# Single-residue edits to a minibinder against an Aldersonia DUF4873 protein

The target is a DUF4873 domain-containing protein from Aldersonia.

Target sequence: MTARTDPANPGTPAPGYAGPAAVVIDGAEYPVTVELRGTVQPIDGIFRWYGRVAPCPELDAAIGGGNRPGRLRTPAGEADATIGDRDFWDRYRVTGRGRPPFETPFDRARSDPVPRATG

Starting binder sequence: SDFKKMSDKEILEFFNELEYIGTERDYMDNVRELAGVSRKVLRMILANYEKRGKYPKTIKLIKRILAQ

Folding the sequences together gives this model.
Amino acid sequence: MTARTDPANPGTPAPGYAGPAAVVIDGAEYPVTVELRGTVQPIDGIFRWYGRVAPCPELDAAIGGGNRPGRLRTPAGEADATIGDRDFWDRYRVTGRGRPPFETPFDRARSDPVPRATG
Amino acid sequence: SDFKKMSDKEILEFFNELEYIGTERDYMDNVRELAGVSRKVLRMILANYEKRGKYPKTIKLIKRILAQ
Repeated sequence: MTARTDPANPGTPAPGYAGPAAVVIDGAEYPVTVELRGTVQPIDGIFRWYGRVAPCPELDAAIGGGNRPGRLRTPAGEADATIGDRDFWDRYRVTGRGRPPFETPFDRARSDPVPRATG
Repeated sequence: SDFKKMSDKEILEFFNELEYIGTERDYMDNVRELAGVSRKVLRMILANYEKRGKYPKTIKLIKRILAQ
């Protein structure tokens, strides 16, 4: 599977994250590995992010076979998520909208200016 | 979607991505195309959808194809 592109900017890689993370369900934290992507939806302008949580047997009991609300935490942030629906390789699908739990190009662009002492 | 040039894993990843970005119509169109290429992968897709109870129109279509 090739890297996904941002539909709004076809020549630019889509914003995302791959690496260590934690899934939080009912206050319990599960260390996992994820691969996440996202894009701004053209119709409503809302950033939507989605991806996969690598197989994690400890999550099976917490998820219970369907979809569960929870949180996804990465080194760059944390966000509300829906987790569930195993794929063909027993990876859990994860989705969310709004600010993702990972750095986006907008975050990098905002941080380019040198901080100033006054507003 | 040129399934004849794709491995089983690549086809499954393609269908997995359709669930994030497509509609059930897209799944059905691609199922019809895949039917001429790999009934094995169609059975894998069917098993997954049935286990999750999702995409009833697509399940029905796959079952019709596989019954031929």

Nothing here has been tested at the bench: all structures and all changes in binding are computed.

## 1. Ile21→Arg

Ile21, in the binder's first helix, only grazes target Tyr50. With Arg in its place, predicted binding is about the same, and the starting design remains the incumbent. The new side chain makes no lasting contact with the target, which suggests that this position is peripheral enough to accept a long, charged residue without profiting from it.

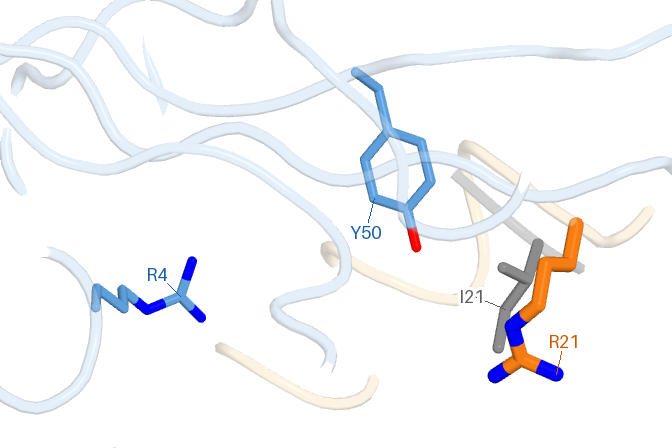
Ile21→Arg with target Arg4 and Tyr50, showing the old side chain in gray, the new one in orange and target residues in blue. These views use one predicted model apiece and draw its polar contacts as dashes; only those that persist from model to model count as bonds in the text.

## 2. Asn16→Val

Binder Asn16, in the first helix, hydrogen-bonds to target Arg93. The Val mutant is a better predicted binder and becomes the incumbent. Val16 gives up that bond and rests against target Phe88, while the backbone of binder Glu19 gains a hydrogen bond to Arg93. A small nonpolar side chain probably suits the neighboring aromatic ring better than an amide does, and the arginine still has a polar partner.

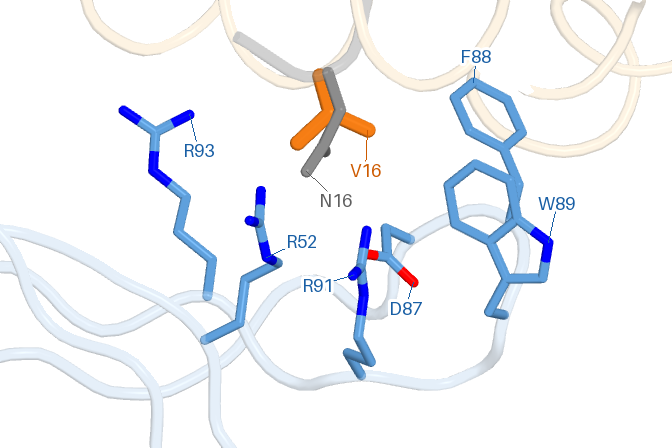
Asn16→Val among target Arg52, Asp87, Phe88, Trp89, Arg91 and Arg93.

## 3. Ile45→Tyr

Ile45 lies against target Phe88 from the binder's third helix. Computed binding goes down sharply with Tyr, and the edit is dropped. The mutant cannot be placed reliably on the target, so its contacts are unknown. One likely explanation is that the space beside Phe88 fits a compact aliphatic group but not a longer, rigid ring with a polar tip.

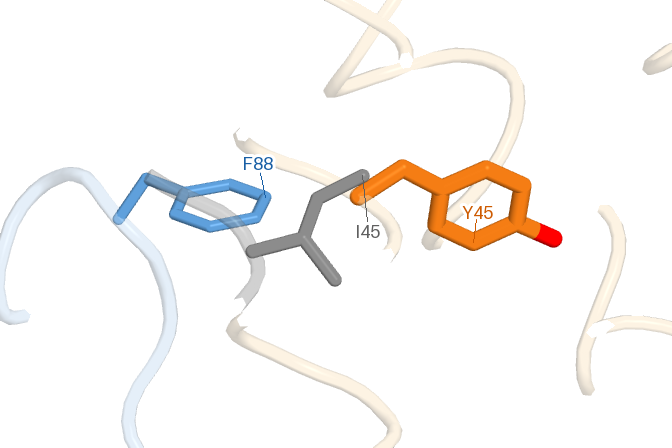
Ile45→Tyr beside target Phe88.

## 4. Asn48→Leu

Also in the third helix, binder Asn48 hydrogen-bonds to the backbone of target Arg86 and touches Phe88. Leu leaves predicted binding essentially unchanged, and the incumbent keeps Asn.

Leu48 retains the Phe88 contact but cannot form the hydrogen bond. Elsewhere, binder Arg52 trades its salt bridge with target Asp85 for a hydrogen bond to that residue's backbone. Binder Glu17 loses its hydrogen bond to target Tyr50, and binder Tyr20 loses touch with target Thr95. The Asn48 bond thus seems dispensable, perhaps because a greasier surface against Phe88 compensates.

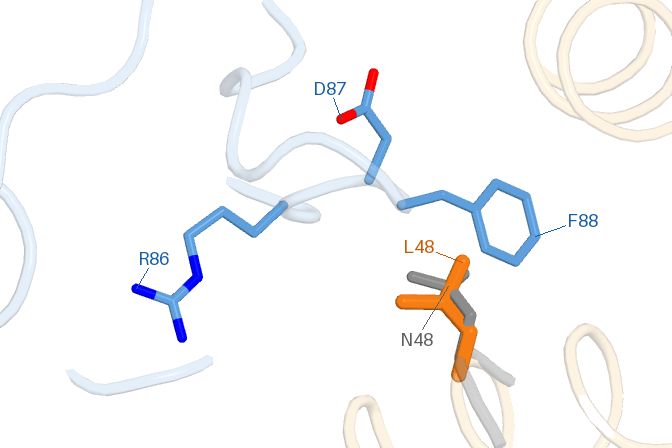
Asn48→Leu with target Arg86, Asp87 and Phe88.

## 5. Glu17→Ile

In the incumbent, Glu17 of the first helix forms a salt bridge with target Arg37, and both hydrogen-bonds to and leans on target Tyr50. Predicted binding is much weaker with Ile, so Glu stays. No dependable bound structure emerges. Ile can neither pair with an arginine nor accept a hydrogen bond through its side chain, and nonpolar contact alone is apparently no substitute here.

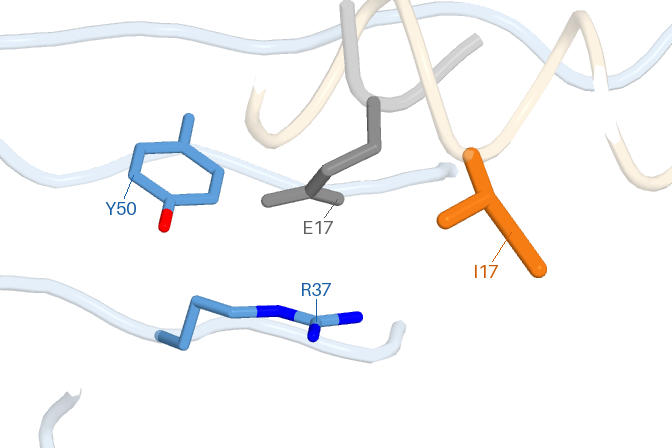
Glu17→Ile near target Arg37 and Tyr50.

## 6. Glu13→Val

One helical turn earlier, binder Glu13 forms salt bridges with target Arg52 and Arg91 and lies along Trp89. The Val mutant is a far poorer predicted binder and is set aside. Its position on the target is uncertain. Val lacks both the charge and the length of Glu, which presumably leaves these arginines without their acidic partner.

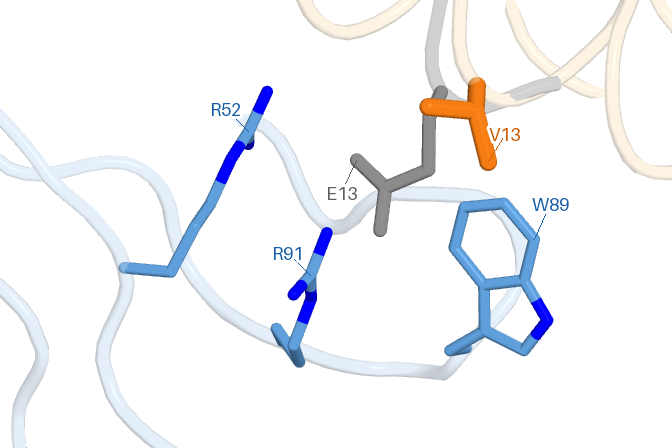
Glu13→Val with target Arg52, Trp89 and Arg91.

## 7. Glu19→Asn

Binder Glu19, in the first helix, hydrogen-bonds through its backbone to target Arg93, with which it formed a salt bridge in the starting design. Computed binding goes down, and the incumbent stands. Asn19 makes only faint contact with Arg93. Although a backbone bond needs no particular side chain, a negative charge here may help hold the arginine close.

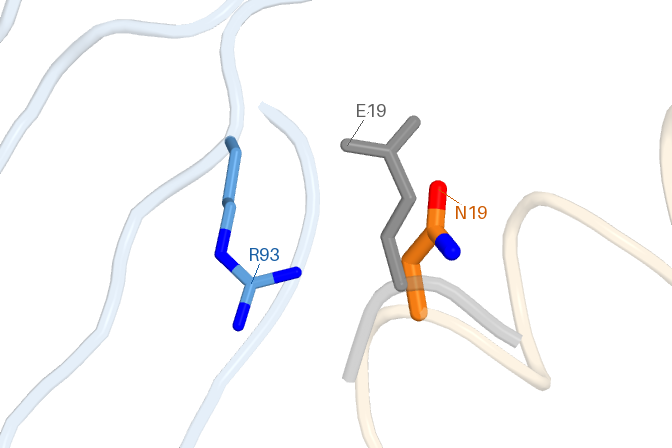
Glu19→Asn next to target Arg93.

## 8. Leu12→Asp

Leu12, in the binder's first helix, nestles against the target loop residues Phe88 and Trp89. With Asp, predicted binding is far weaker, and the edit is discarded. The model finds no convincing arrangement of the complex. A carboxylate against these rings would shed water with little in return, so the target's nearby arginines probably do not make every position suitable for an acid.

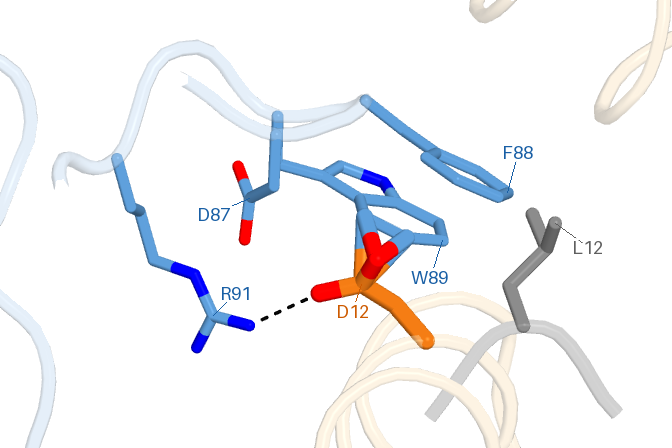
Leu12→Asp among target Asp87, Phe88, Trp89 and Arg91.

## 9. Tyr20→Phe

From the first helix, binder Tyr20 lies across target strand residues Tyr50, Gly51, Arg93 and Thr95, and hydrogen-bonds to the Gly51 backbone. Predicted binding is stronger with Phe, and this mutant, which also carries Val16, takes over as the incumbent.

Phe20 touches the same residues without the hydrogen bond. The ring therefore seems to be what matters. The hydroxyl may have cost more to bury than its bond repaid, or may have kept the ring from settling comfortably.

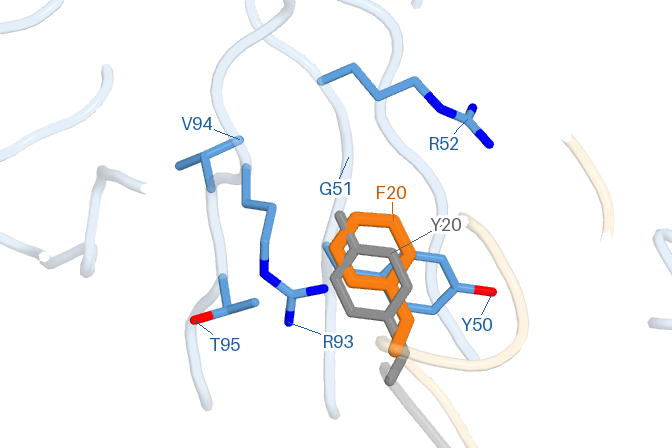
Tyr20→Phe over target Tyr50, Gly51, Arg52, Arg93, Val94 and Thr95.

## 10. Glu13→Pro

In the new incumbent, Glu13 still bridges target Arg52 and Arg91 and touches Trp89. Pro sends computed binding steeply down and is not kept. The mutant has no well-defined binding mode. Like Val, Pro removes the carboxylate, and because it lacks a backbone NH it may also distort the helix that presents the neighboring interface residues.

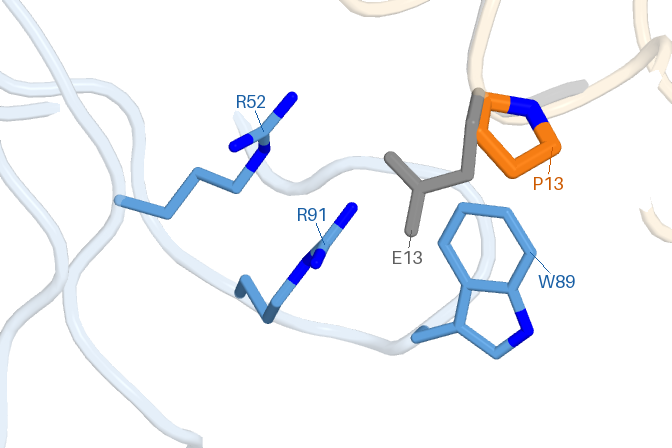
Glu13→Pro, with the mutant laid onto the earlier design's pose, near target Arg52, Trp89 and Arg91.

## 11. Glu13→Asp

This edit keeps the charge of binder Glu13 but shortens the side chain that meets target Arg52, Arg91 and Trp89. The result is a much poorer predicted binder, and the incumbent is retained. Again the complex cannot be modelled with confidence. Charge alone is apparently insufficient: the extra methylene of Glu probably lets it run along the tryptophan and reach the arginines. Asp is also less favorable in a helix.

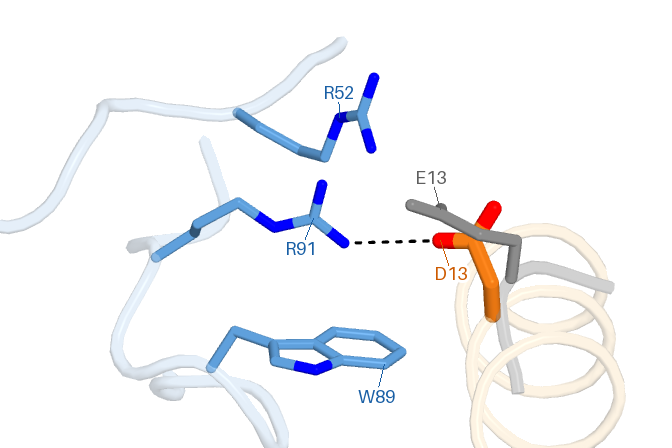
Glu13→Asp with target Arg52, Trp89 and Arg91.

## 12. Asn48→Ile

Binder Asn48 still hydrogen-bonds to the backbone of target Arg86 and touches Phe88. Predicted binding is much weaker with Ile, so Asn remains. No trustworthy placement is obtained. Loss of the hydrogen bond is unlikely to be the whole reason, because Leu was tolerated, albeit before Phe20 was introduced. Shape is a likelier cause, since Ile branches right next to the backbone, whereas Asn and Leu branch one carbon farther out.

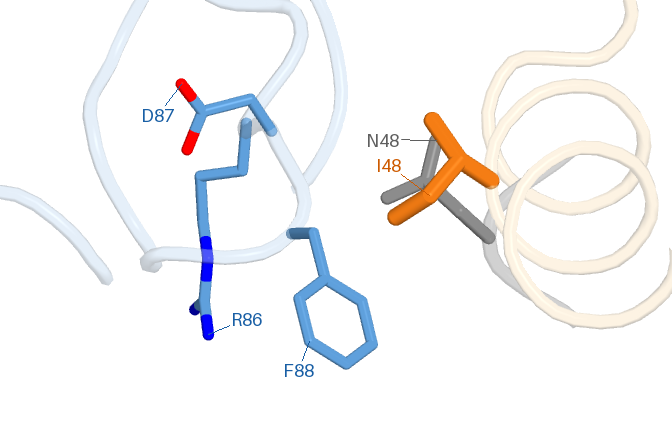
Asn48→Ile beside target Arg86, Asp87 and Phe88.

## 13. Glu17→Phe

Binder Glu17 now forms salt bridges with target Arg37 and Arg52, alongside its hydrogen bond and close contact with Tyr50. Computed binding drops a long way with Phe, and the mutant is rejected. How it would sit on the target is unresolved. An aromatic ring can in principle stack on tyrosine or arginine, but this result and the one for Ile suggest that the site needs a polar, preferably acidic, group.

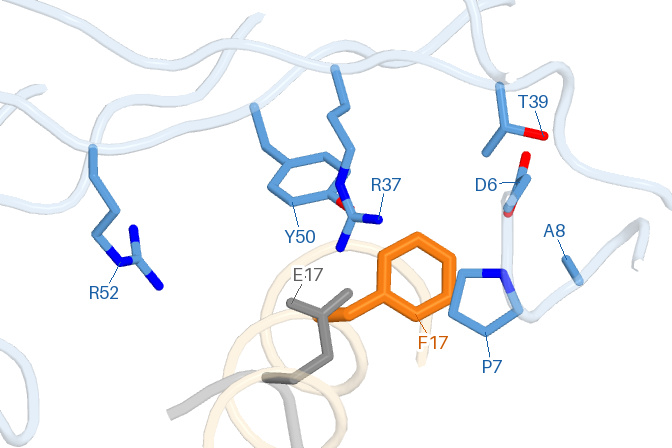
Glu17→Phe with target Asp6, Pro7, Ala8, Arg37, Thr39, Tyr50 and Arg52.

## 14. Phe14→Tyr

Phe14 belongs to the binder's first helix but has no persistent contact with the target. The Tyr mutant is neither a better nor a poorer predicted binder, and the incumbent is unchanged. Tyr14 does not engage the target either. In contrast to position 20, a hydroxyl here probably matters little because it lies outside the interface.

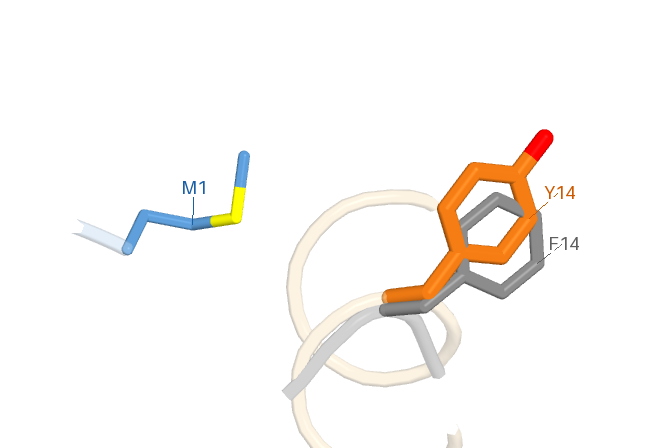
Phe14→Tyr with target Met1.

## 15. Glu19→Asp

In the incumbent, binder Glu19 forms a salt bridge with target Arg93. Computed binding goes up with Asp, and the mutant becomes the incumbent, carrying Val16 and Phe20 with it.

Asp19 makes the same salt bridge, so the contacts alone do not explain the gain. A shorter side chain may lose less freedom on pairing with the arginine. The poorer prediction for the similarly sized Asn suggests that shortening helps only if the charge is kept.

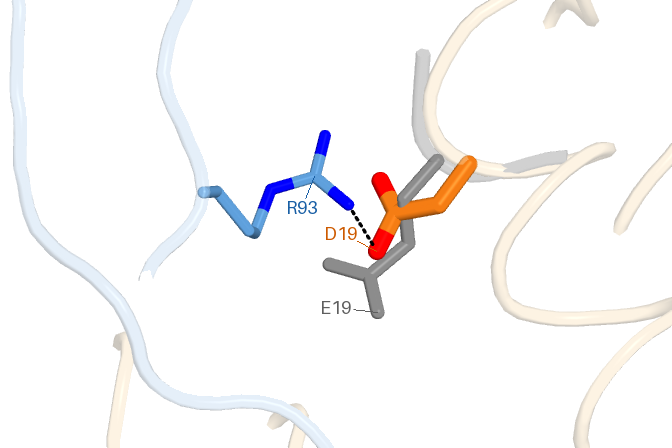
Glu19→Asp next to target Arg93.

## 16. Glu17→Gln

Here binder Glu17 pairs with target Arg37, and hydrogen-bonds to and rests on Tyr50. Predicted binding is weaker with Gln, and the edit is not carried forward.

Gln17 only brushes Tyr50, with neither the salt bridge nor the hydrogen bond. Elsewhere, binder Lys54 comes close to the like-charged target Arg93. Since Gln nearly matches Glu in shape, the loss points to the missing charge. It is milder than with Ile or Phe, perhaps because an amide is more at home in these polar surroundings.

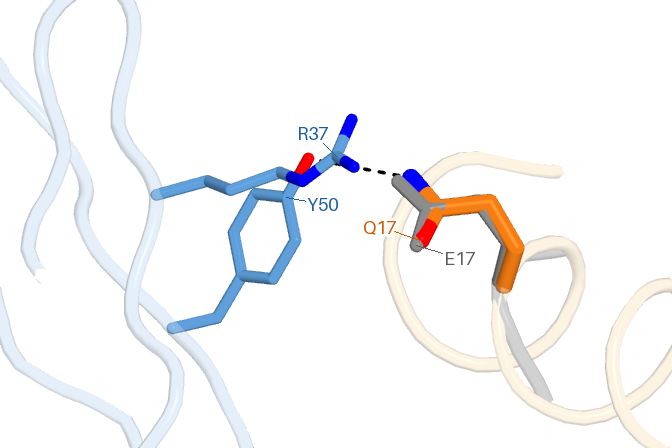
Glu17→Gln near target Arg37 and Tyr50.

## 17. Arg52→Asn

The binder's own Arg52, in the third helix, lies against target Asp85 and forms a salt bridge with it, while also sitting near the positive charge of target Arg93. The Asn mutant is a far poorer predicted binder, and the incumbent holds.

Asn52 still touches Asp85 and gains a hydrogen bond to the backbone of target Arg86. Both the salt bridge and the like-charge pairing disappear. A long, positive side chain beside Asp85 appears to be worth more than the new bond and any relief from repulsion.

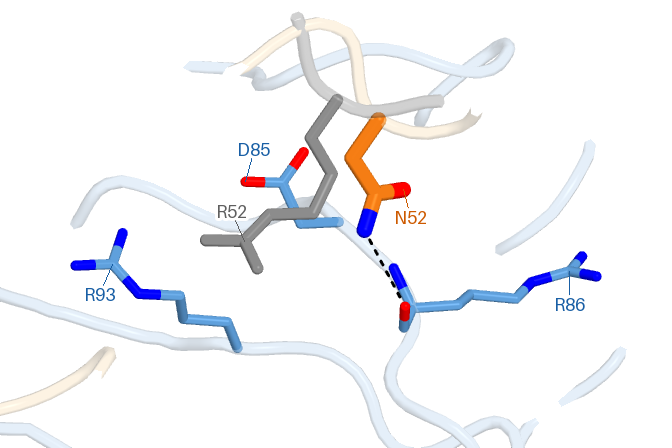
Binder Arg52→Asn with target Asp85, Arg86 and Arg93.

## The best design

The best design overall is mutant 15, which carries Asn16→Val + Glu19→Asp + Tyr20→Phe. Its predicted binding is much stronger than that of the starting design, and its interface is modelled with confidence.

Final binder sequence: SDFKKMSDKEILEFFVELDFIGTERDYMDNVRELAGVSRKVLRMILANYEKRGKYPKTIKLIKRILAQ

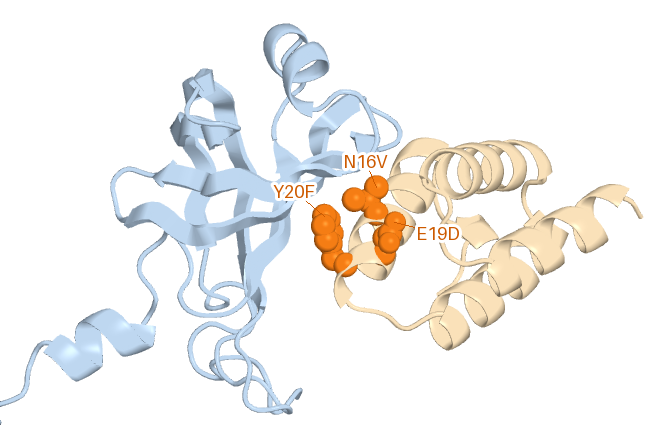
The whole final complex, with the target in pale blue, the binder in pale orange and the side chains that differ from the start as orange spheres.

## What the predictions favor against this target

The predictions favor nonpolar side chains around the target's Phe88–Trp89 loop. Binder Leu12 touches both rings, Val16 meets Asp87 and Phe88, and Ile45 meets Phe88. Binder Lys9 also lies against Trp89, although it was never varied. Position 48 accepts Asn or Leu. On the neighboring strands, the surface formed by target Tyr50, Gly51, Arg52, Arg93 and Thr95 is better served by Phe than Tyr at binder position 20.

The target's arginines call for acids, with length mattering as well as charge. The favored residues are Glu13 for target Arg52 and Arg91, Glu17 for Arg37 and Tyr50, and the shorter Asp19 for Arg93. Target Asp85 is met by binder Arg52 and Lys54, of which only the arginine was tested. The single edits tried at binder positions 14 and 21 make little difference.

The predictions argue against neutralizing binder positions 13, 17, 19 or 52, shortening Glu13, putting an acid at 12, or placing Tyr at 45 or Ile at 48. A hydrogen bond is not in itself a reason to keep a residue, since the favored edits at positions 16 and 20 each give one up.